Researcher: A tryptophan on a strand, beside an acidic helix, marks this site on a glutathione S-transferase domain-containing protein from Nostocales.

The target sequence is MNRTLYYHQQSNFLLKIRILLAEKNLDCELFEINLANKPPEFIKISPIGQVPVFVDEDGTVIWDSTLIAEYLDETYPQRSLLPKRFPHTA

The starting nanobody is QVQLQESGGGLVQAGGSLRLSCAASGSTFRIFYTGWYRQAPGKEREFVAGIFRRGRERYADSVKGRFTISRDNDTVYLQMNSLKPEDTAVYYCAAILRGRVYDIDGGFYWGQGTQVTVSS

Co-folded model of the target and the binder:
């Protein structure tokens, strides 16, 4: 399953998310949504039709713009940014 | 599946405090994030505060410094201090689960809501 970020317009939020994806080496399709003519496949994952929406490879869907960046940091932490010197299970 | 039950709402005078609880049951190990949202009459539902399973907290600008979110096992709390009449709303907790789920609204499992009324 692929990663997809649905968005409407360029914004500081979108730029921040693109940087995070690149720094974490996360492949992600960016899909621009025309709010006046939303595709049926988008409505299936966001019945309220709002953007942005992020869909992860495991099917997780996040539509709150304040959450997407935090989700990526929690889910895909960079190992070199936070030294975990002695993780028994990491 | 996950069920969320809010409690702790009520009537309070401006400047007062309330503590909301969101108790989760079911497949709670899948919960990645729990948030509080609110909806005043005639308005859209808006974000208030949220907490990730690993403990990171998020707050709307309108509540920073007054509200505190916390978690104890499967219960998430919202401590609301210095309440104002504009905080009057139905408060909902919502959870995001990892992996594909079919019975969600906008990516969230929602509770039933609890009324908070702040009188002047």
């Amino acid at each position: 399953m692929n990663r997809t970020l649905y968005y409407h317009q360029q914004s500081n939020f979108l730029l921040k998310i693109r940087i995070l994806l690149a720094e974490k080496n996360l492949d992600c399709e960016l899909f621009e949504i025309n709010l006046a003519n939303k595709p049926p496949e988008f409505i299936k994952i966001s019945p309220i039709g709002q953007v942005p929406v992020f869909v992860d490879e495991d099917g997780t869907v996040i539509w709150d713009s304040t959450l997407i960046a935090e989700y990526l940091d929690e889910t895909y932490p960079q190992r070199s940014l936070l030294p975990k010197r002695f993780p028994h299970t990491a | 599946q996950v069920q969320l039950q809010e409690s702790g709402g009520g009537l309070v005078q401006a400047g007062g405090s309330l503590r909301l609880s969101c108790a989760a049951s079911g497949s709670t190990f899948r919960i990645f994030y729990t948030g509080w949202y609110r909806q005043a009459p005639g308005k859209e539902r808006e974000f208030v505060a949220g907490i990730f399973r690993r403990g990171r907290e998020r707050y709307a600008d309108s509540v920073k410094g007054r509200f505190t979110i916390s978690r104890d096992n499967d219960t998430v709390y919202l401590q609301m201090n210095s309440l104002k009449p504009e905080d009057t709303a139905v408060y909902y907790c919502a959870a995001i689960l990892r992996g594909r789920v079919y019975d969600i609204d906008g990516g969230f499992y929602w509770g039933q809501g609890t009324q908070v009324t702040v009188s002047s």

Modeller: Structures and outcomes alike are computed, not measured. Numbering runs sequentially along each chain, with no antibody scheme. Each mutant is compared with the running best, and its replacements carry forward only if it takes over.

Researcher: Binder R58, in CDR2, forms a salt bridge with target E70. Should R to Y at position 58 count as a gain of binding?

Modeller: No, predicted binding is neutral. Tyrosine hydrogen-bonds to target E70 and also touches T66, perhaps offsetting the lost charge pair.

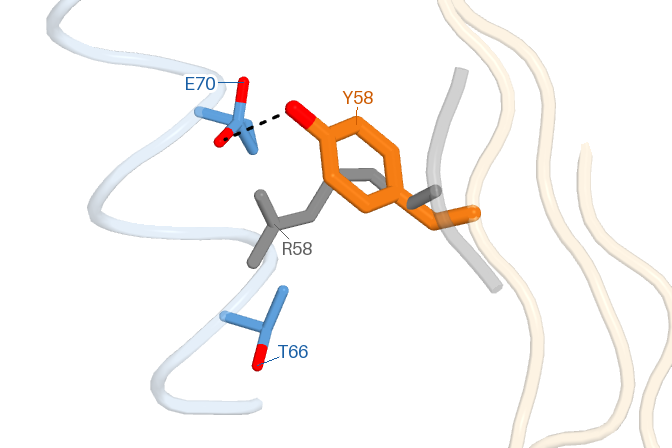
R to Y at position 58 near target T66 and E70, with the old side chain gray, the new orange and the target blue. The close-ups each come from a single predicted structure, whose polar contacts are dashed; a bond that most other predictions lack is treated as absent in the text.

Researcher: Binder F52 lies against target L67, E70 and E74, R54 pairs with E74, R58 with E70, and G106 is free. With F to N at position 52, R to Y at 54, R to H at 58 and G to H at 106, is binding stronger or weaker?

Modeller: Weaker, by prediction, with no reliable pose. Stripping two positive charges and a ring from an acidic helix may be responsible.

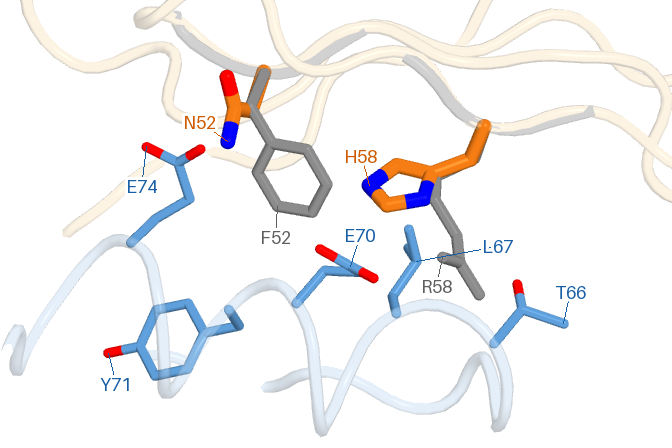
F to N at 52 and R to H at 58, overlaid on the earlier pose near target L67, E70 and E74.

Researcher: Binder Y33 touches target L67, R56 pairs with E70 and E74, and G107 is free. What is the impact of Y to K at position 33, R to Y at 56 and G to S at 107?

Modeller: Negative, the predictions suggest, and the pose is uncertain. Losing leucine packing or salt bridges could each explain it.

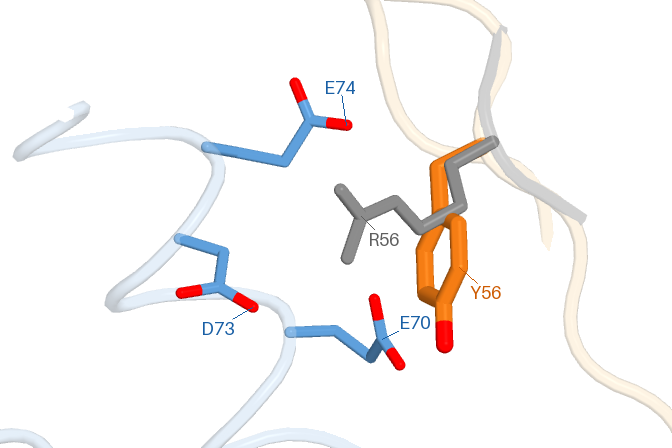
R to Y at 56, overlaid on the earlier pose near target E70 and E74.

Researcher: Binder F32, in CDR1, rests on target Y71 and E74. Does F to W at position 32 improve or worsen binding?

Modeller: It improves predicted binding, giving a new running best. The larger ring also reaches target I62 and E70, and hydrogen-bonds to E74, which phenylalanine's side chain cannot do. Both probably help. Binder Y37 and R58 switch to target W63 and D64, respectively.

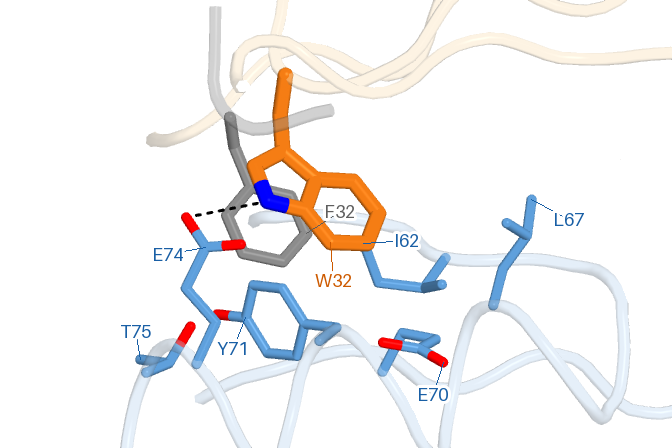
F to W at 32 near target I62, E70, Y71 and E74.

Researcher: Binder W32 now holds those contacts, and V101, in CDR3, touches target V61. Do W to F at position 32 and V to P at 101 gain binding?

Modeller: No, they are predicted to lose binding. Phenylalanine keeps only target I62 and Y71, and proline makes no lasting contact. Either loss could matter.

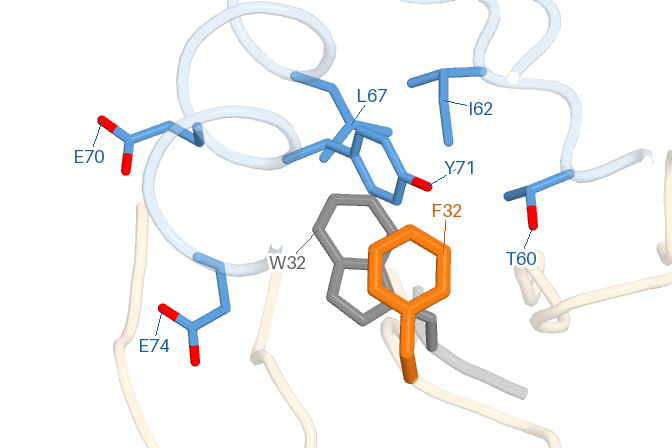
W to F at 32 near target I62, Y71 and E74.

Researcher: Binder V101 touches target V61, while F108 is free. Stronger or weaker with V to Y at position 101 and F to N at 108?

Modeller: Stronger in the model, so this becomes the running best. Tyrosine lies against target D58 and G59, and asparagine meets P47. The wider CDR3 footprint may explain it, though neither replacement is isolated.

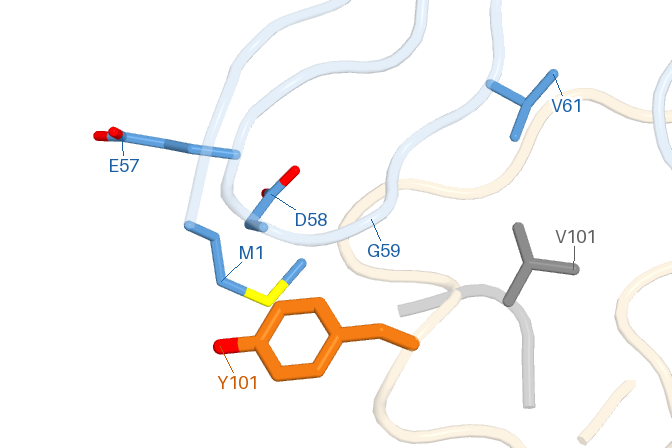
V to Y at 101 near target D58, G59 and V61.

Researcher: Binder F29 is free, W32 hydrogen-bonds to target E74, and Y101 covers D58 and G59. How would you describe F to S at position 29, W to F at 32 and Y to R at 101?

Modeller: Strongly negative, by prediction. The hydrogen bond disappears, and arginine touches only target G59, so two patches seem to weaken together.

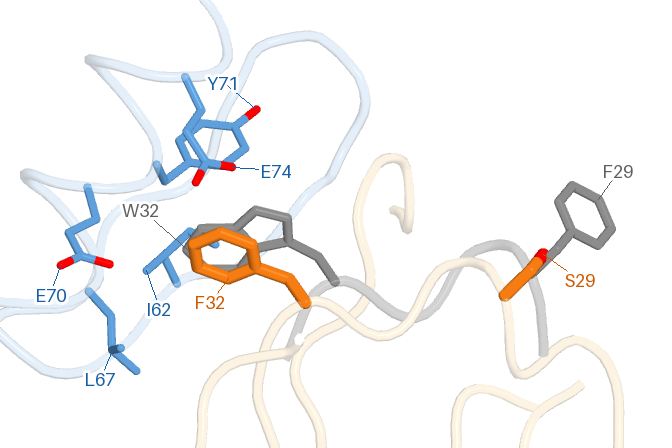
W to F at 32 and F to S at 29, with target E70, Y71 and E74.

Researcher: Binder R54 grazes target E74, L97 grazes T60, and Y101 covers D58 and G59. Do R to G at position 54, L to F at 97 and Y to V at 101 help or hurt?

Modeller: Neither; the prediction looks neutral. Glycine and valine lack steady contacts, and phenylalanine only brushes target T60 and V61. Binder Y109 newly meets target W63, possibly compensating.

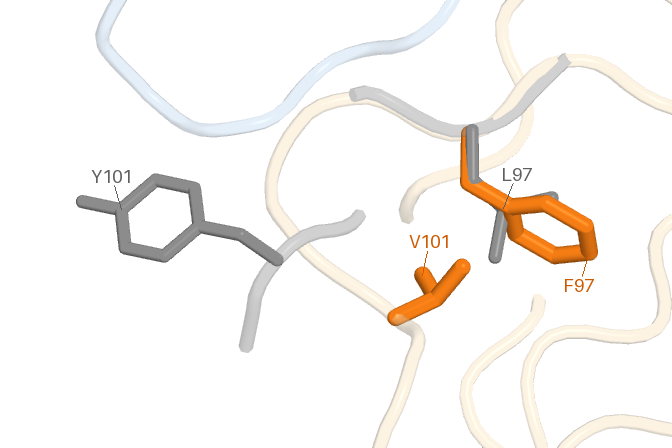
Y to V at 101 and L to F at 97, with the old binder overlaid on the new pose.

Researcher: Binder W32 sits on target E70, Y71 and E74, and A95 brushes W63. Are W to R at position 32 and A to K at 95 a gain?

Modeller: No, a large predicted loss, and the pose shifts. Arginine hydrogen-bonds to target T75, which binder R98 releases, while lysine still only brushes W63. Charge may be a poor substitute for a ring here, even beside glutamates.

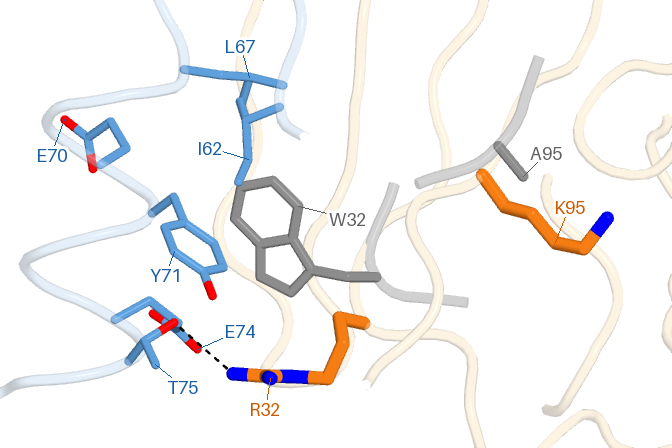
W to R at 32 and A to K at 95, with target Y71, E74 and T75.

Researcher: Binder Y33 touches target L67, R58 pairs with D64, R98 meets Y71 and T75, and G106 grazes K44. Stronger or weaker with Y to H at position 33, R to E at 58, R to A at 98 and G to Y at 106?

Modeller: Much weaker, by prediction, without a dependable pose. Glutamate could repel target D64, and alanine cannot supply arginine's hydrogen bond.

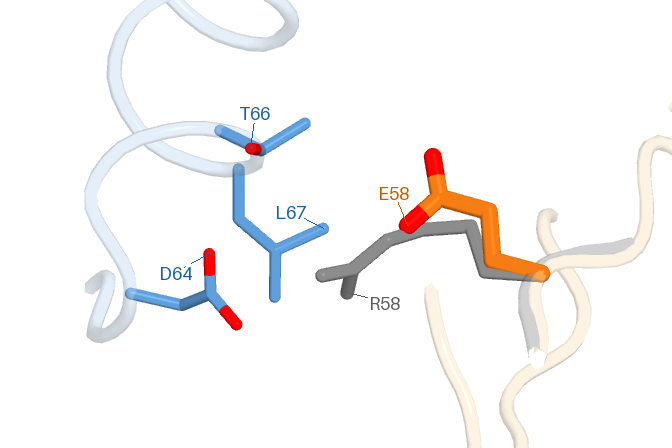
R to E at 58, overlaid on the earlier pose near target D64, T66 and L67.

Researcher: Binder R58 meets target D64, T66 and L67, and Y101 covers D58 and G59. What is the impact of R to S at position 58 and Y to L at 101?

Modeller: Negative in the model. Leucine keeps target G59 and makes a backbone hydrogen bond with D58. Serine loses contact, probably being too short, and is the likelier cause.

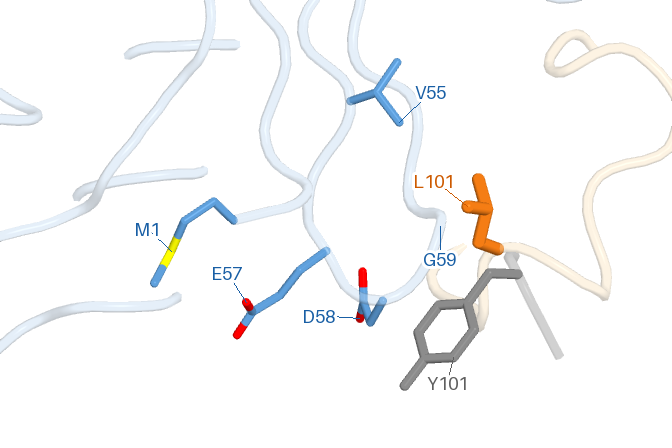
Y to L at 101 near target D58 and G59.

Researcher: Binder W32 hydrogen-bonds to target E74, Y101 covers D58 and G59, and N108 touches P47. Do W to F at position 32, Y to R at 101 and N to F at 108 improve or worsen binding?

Modeller: They greatly worsen predicted binding. Binder F32 loses target E74, R101 holds only D58's backbone, and F108 meets W63 as Y37 and A94 leave it. The first two replacements have now appeared together in two steep drops, casting suspicion on the pair.

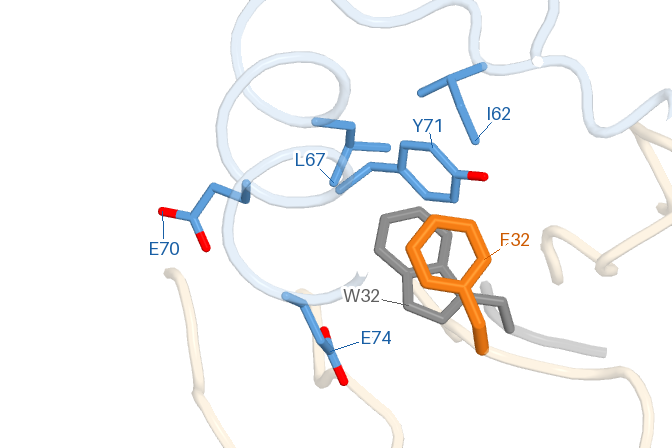
W to F at 32 near target I62, Y71 and E74.

Researcher: Binder F52 touches target L67 and E70, R56 pairs with E70, and R58 with D64. Do F to L at position 52, R to K at 56 and R to Y at 58 gain binding?

Modeller: Yes, a predicted gain and a new running best. All three meet target E70: leucine by packing, lysine by a salt bridge and tyrosine by a hydrogen bond. Binder R54 adds another salt bridge there. Tyrosine alone was neutral earlier, so the combination may be what counts.

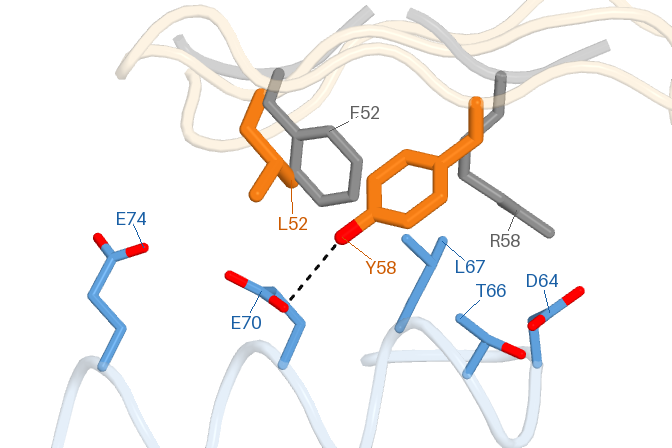
R to Y at 58 and F to L at 52 near target T66, L67 and E70.

Researcher: Binder W32 hydrogen-bonds to target E74, R100 grazes D58, Y102 is free, and N108 meets I45 and P47. Stronger or weaker with W to F at position 32, R to G at 100, Y to M at 102 and N to Q at 108?

Modeller: Stronger, by prediction, and it becomes the running best. Phenylalanine gives up the hydrogen bond, but binder G100 and Y101 make backbone bonds with target G59. Methionine meets target M1 and D58, and glutamine adds packing on I45. Glycine's flexibility may let CDR3 settle against the strand.

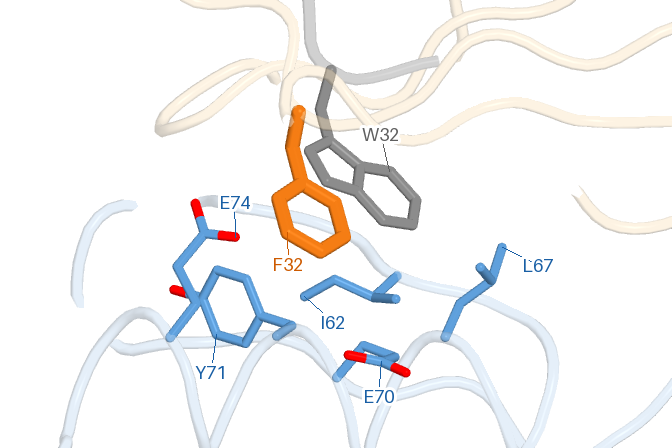
W to F at 32 near target E70, Y71 and E74.

Researcher: Binder F32 rests on target E70, Y71 and E74, D103 is free, and Q108 holds I45 and P47. How would you describe F to W at position 32, D to P at 103 and Q to N at 108?

Modeller: Negative, the model suggests. Tryptophan regains its bond to target E74, but proline only grazes K44, asparagine detaches, and binder G100 and Y101 lose contacts. The cost seems to lie in CDR3.

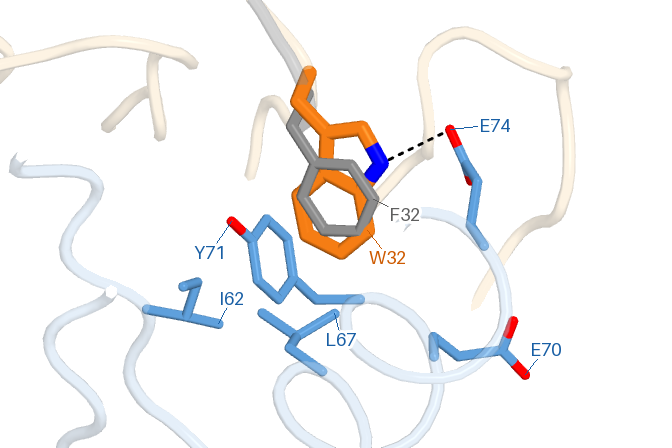
F to W at 32 near target E70, Y71 and E74.

Researcher: Binder Y58 meets target T66 and E70, A95 brushes W63, and L97 brushes T60 and V61. Do Y to S at position 58, A to G at 95 and L to M at 97 help or hurt?

Modeller: They hurt predicted binding badly. Serine again reaches nothing, glycine and methionine remain marginal, and binder Y37 and R45 lose packing on target W63 and I48. Position 58 probably needs length.

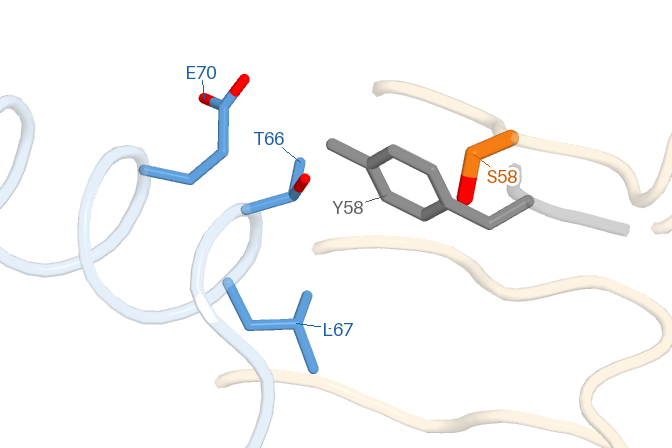
Y to S at 58 near target T66 and E70.

Researcher: Binder D103 is free, and Q108 holds target I45 and P47. Are D to P at position 103 and Q to N at 108 a gain?

Modeller: No, a large predicted loss. Proline skims target K44 and I45, asparagine detaches, and binder G100 and Y101 again lose contacts. The drop was milder with W32, so tryptophan may cushion it.

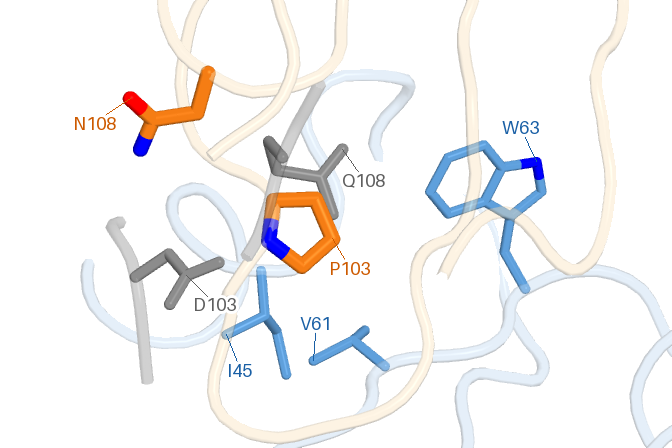
Q to N at 108 and D to P at 103 near target I45, with the old binder overlaid on the new pose.

Researcher: Binder L52 touches target E70, G99's backbone bonds to T60, and Q108 to I45's backbone. Stronger or weaker with L to K at position 52, G to R at 99 and Q to M at 108?

Modeller: Far weaker, by prediction, with no trustworthy pose. Arginine might crowd the strand, and methionine lacks glutamine's hydrogen-bonding amide.

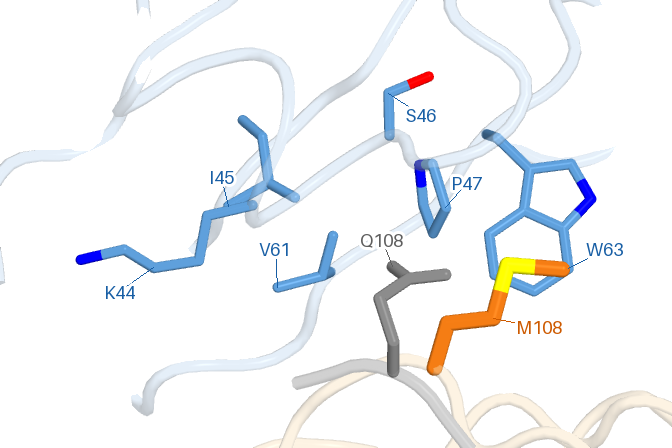
Q to M at 108, overlaid on the earlier pose near target I45 and P47.

Researcher: Binder D103 has no steady target contact. What is the impact of D to P at position 103 alone?

Modeller: Strongly negative in the prediction. Proline makes no contact either, yet binder Y101 loses target M1, I45 and its backbone bond with G59. Proline's constrained backbone probably reshapes the loop, which could also explain the other mutants carrying it.

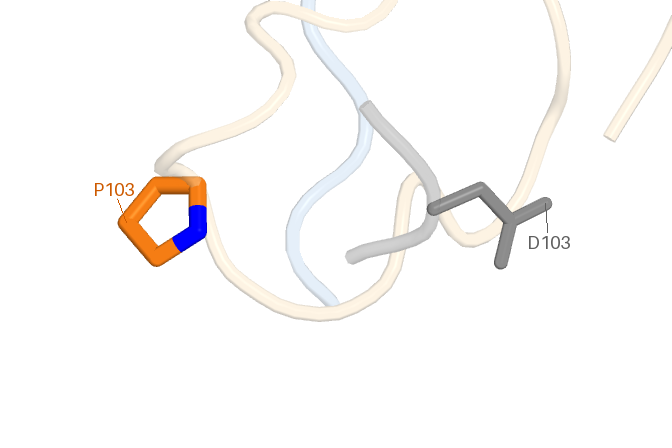
D to P at 103, with the old binder overlaid on the new pose.

Researcher: Which design is best overall?

Modeller: The one combining binder L52, K56, Y58, G100, Y101, M102 and Q108, with F32 restored. It is predicted to bind far better than the start, with a confidently modelled interface.

Its sequence is QVQLQESGGGLVQAGGSLRLSCAASGSTFRIFYTGWYRQAPGKEREFVAGILRRGKEYYADSVKGRFTISRDNDTVYLQMNSLKPEDTAVYYCAAILRGGYMDIDGGQYWGQGTQVTVSS

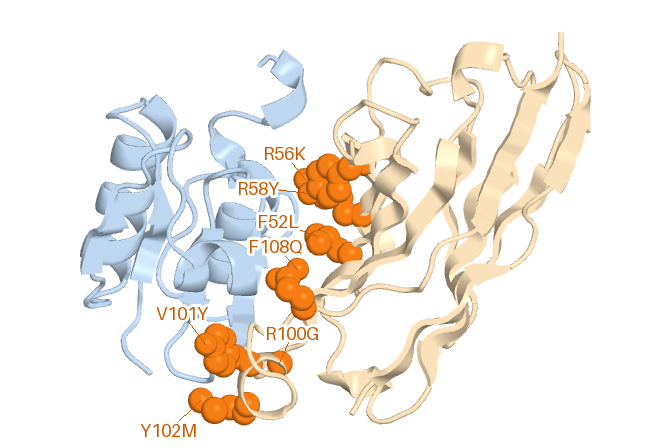
The final complex, target pale blue and binder pale orange, with side chains differing from the start as orange spheres.

Researcher: What does this target want from a binder?

Modeller: On the helix, the predictions favor an aromatic ring at binder position 32 against target Y71, and positive or hydrogen-bonding side chains at 54, 56, 58 and 98 around target E70, E74 and T75. Binder Y33 and L52 add packing, while Y37 and I96 cover target W63.

In CDR3, they favor glycines at 99 and 100 bonding to target T60 and G59, bulky uncharged residues at 101 and 102 near target M1, and glutamine at 108 reaching target I45. Binder D105 pairs with target K44.

They disfavor proline at binder position 103 most clearly. With less certainty, since those replacements came in groups, they also argue against arginine at 32, 99 or 101, serine or glutamate at 58, and removing several positive charges opposite the acidic helix.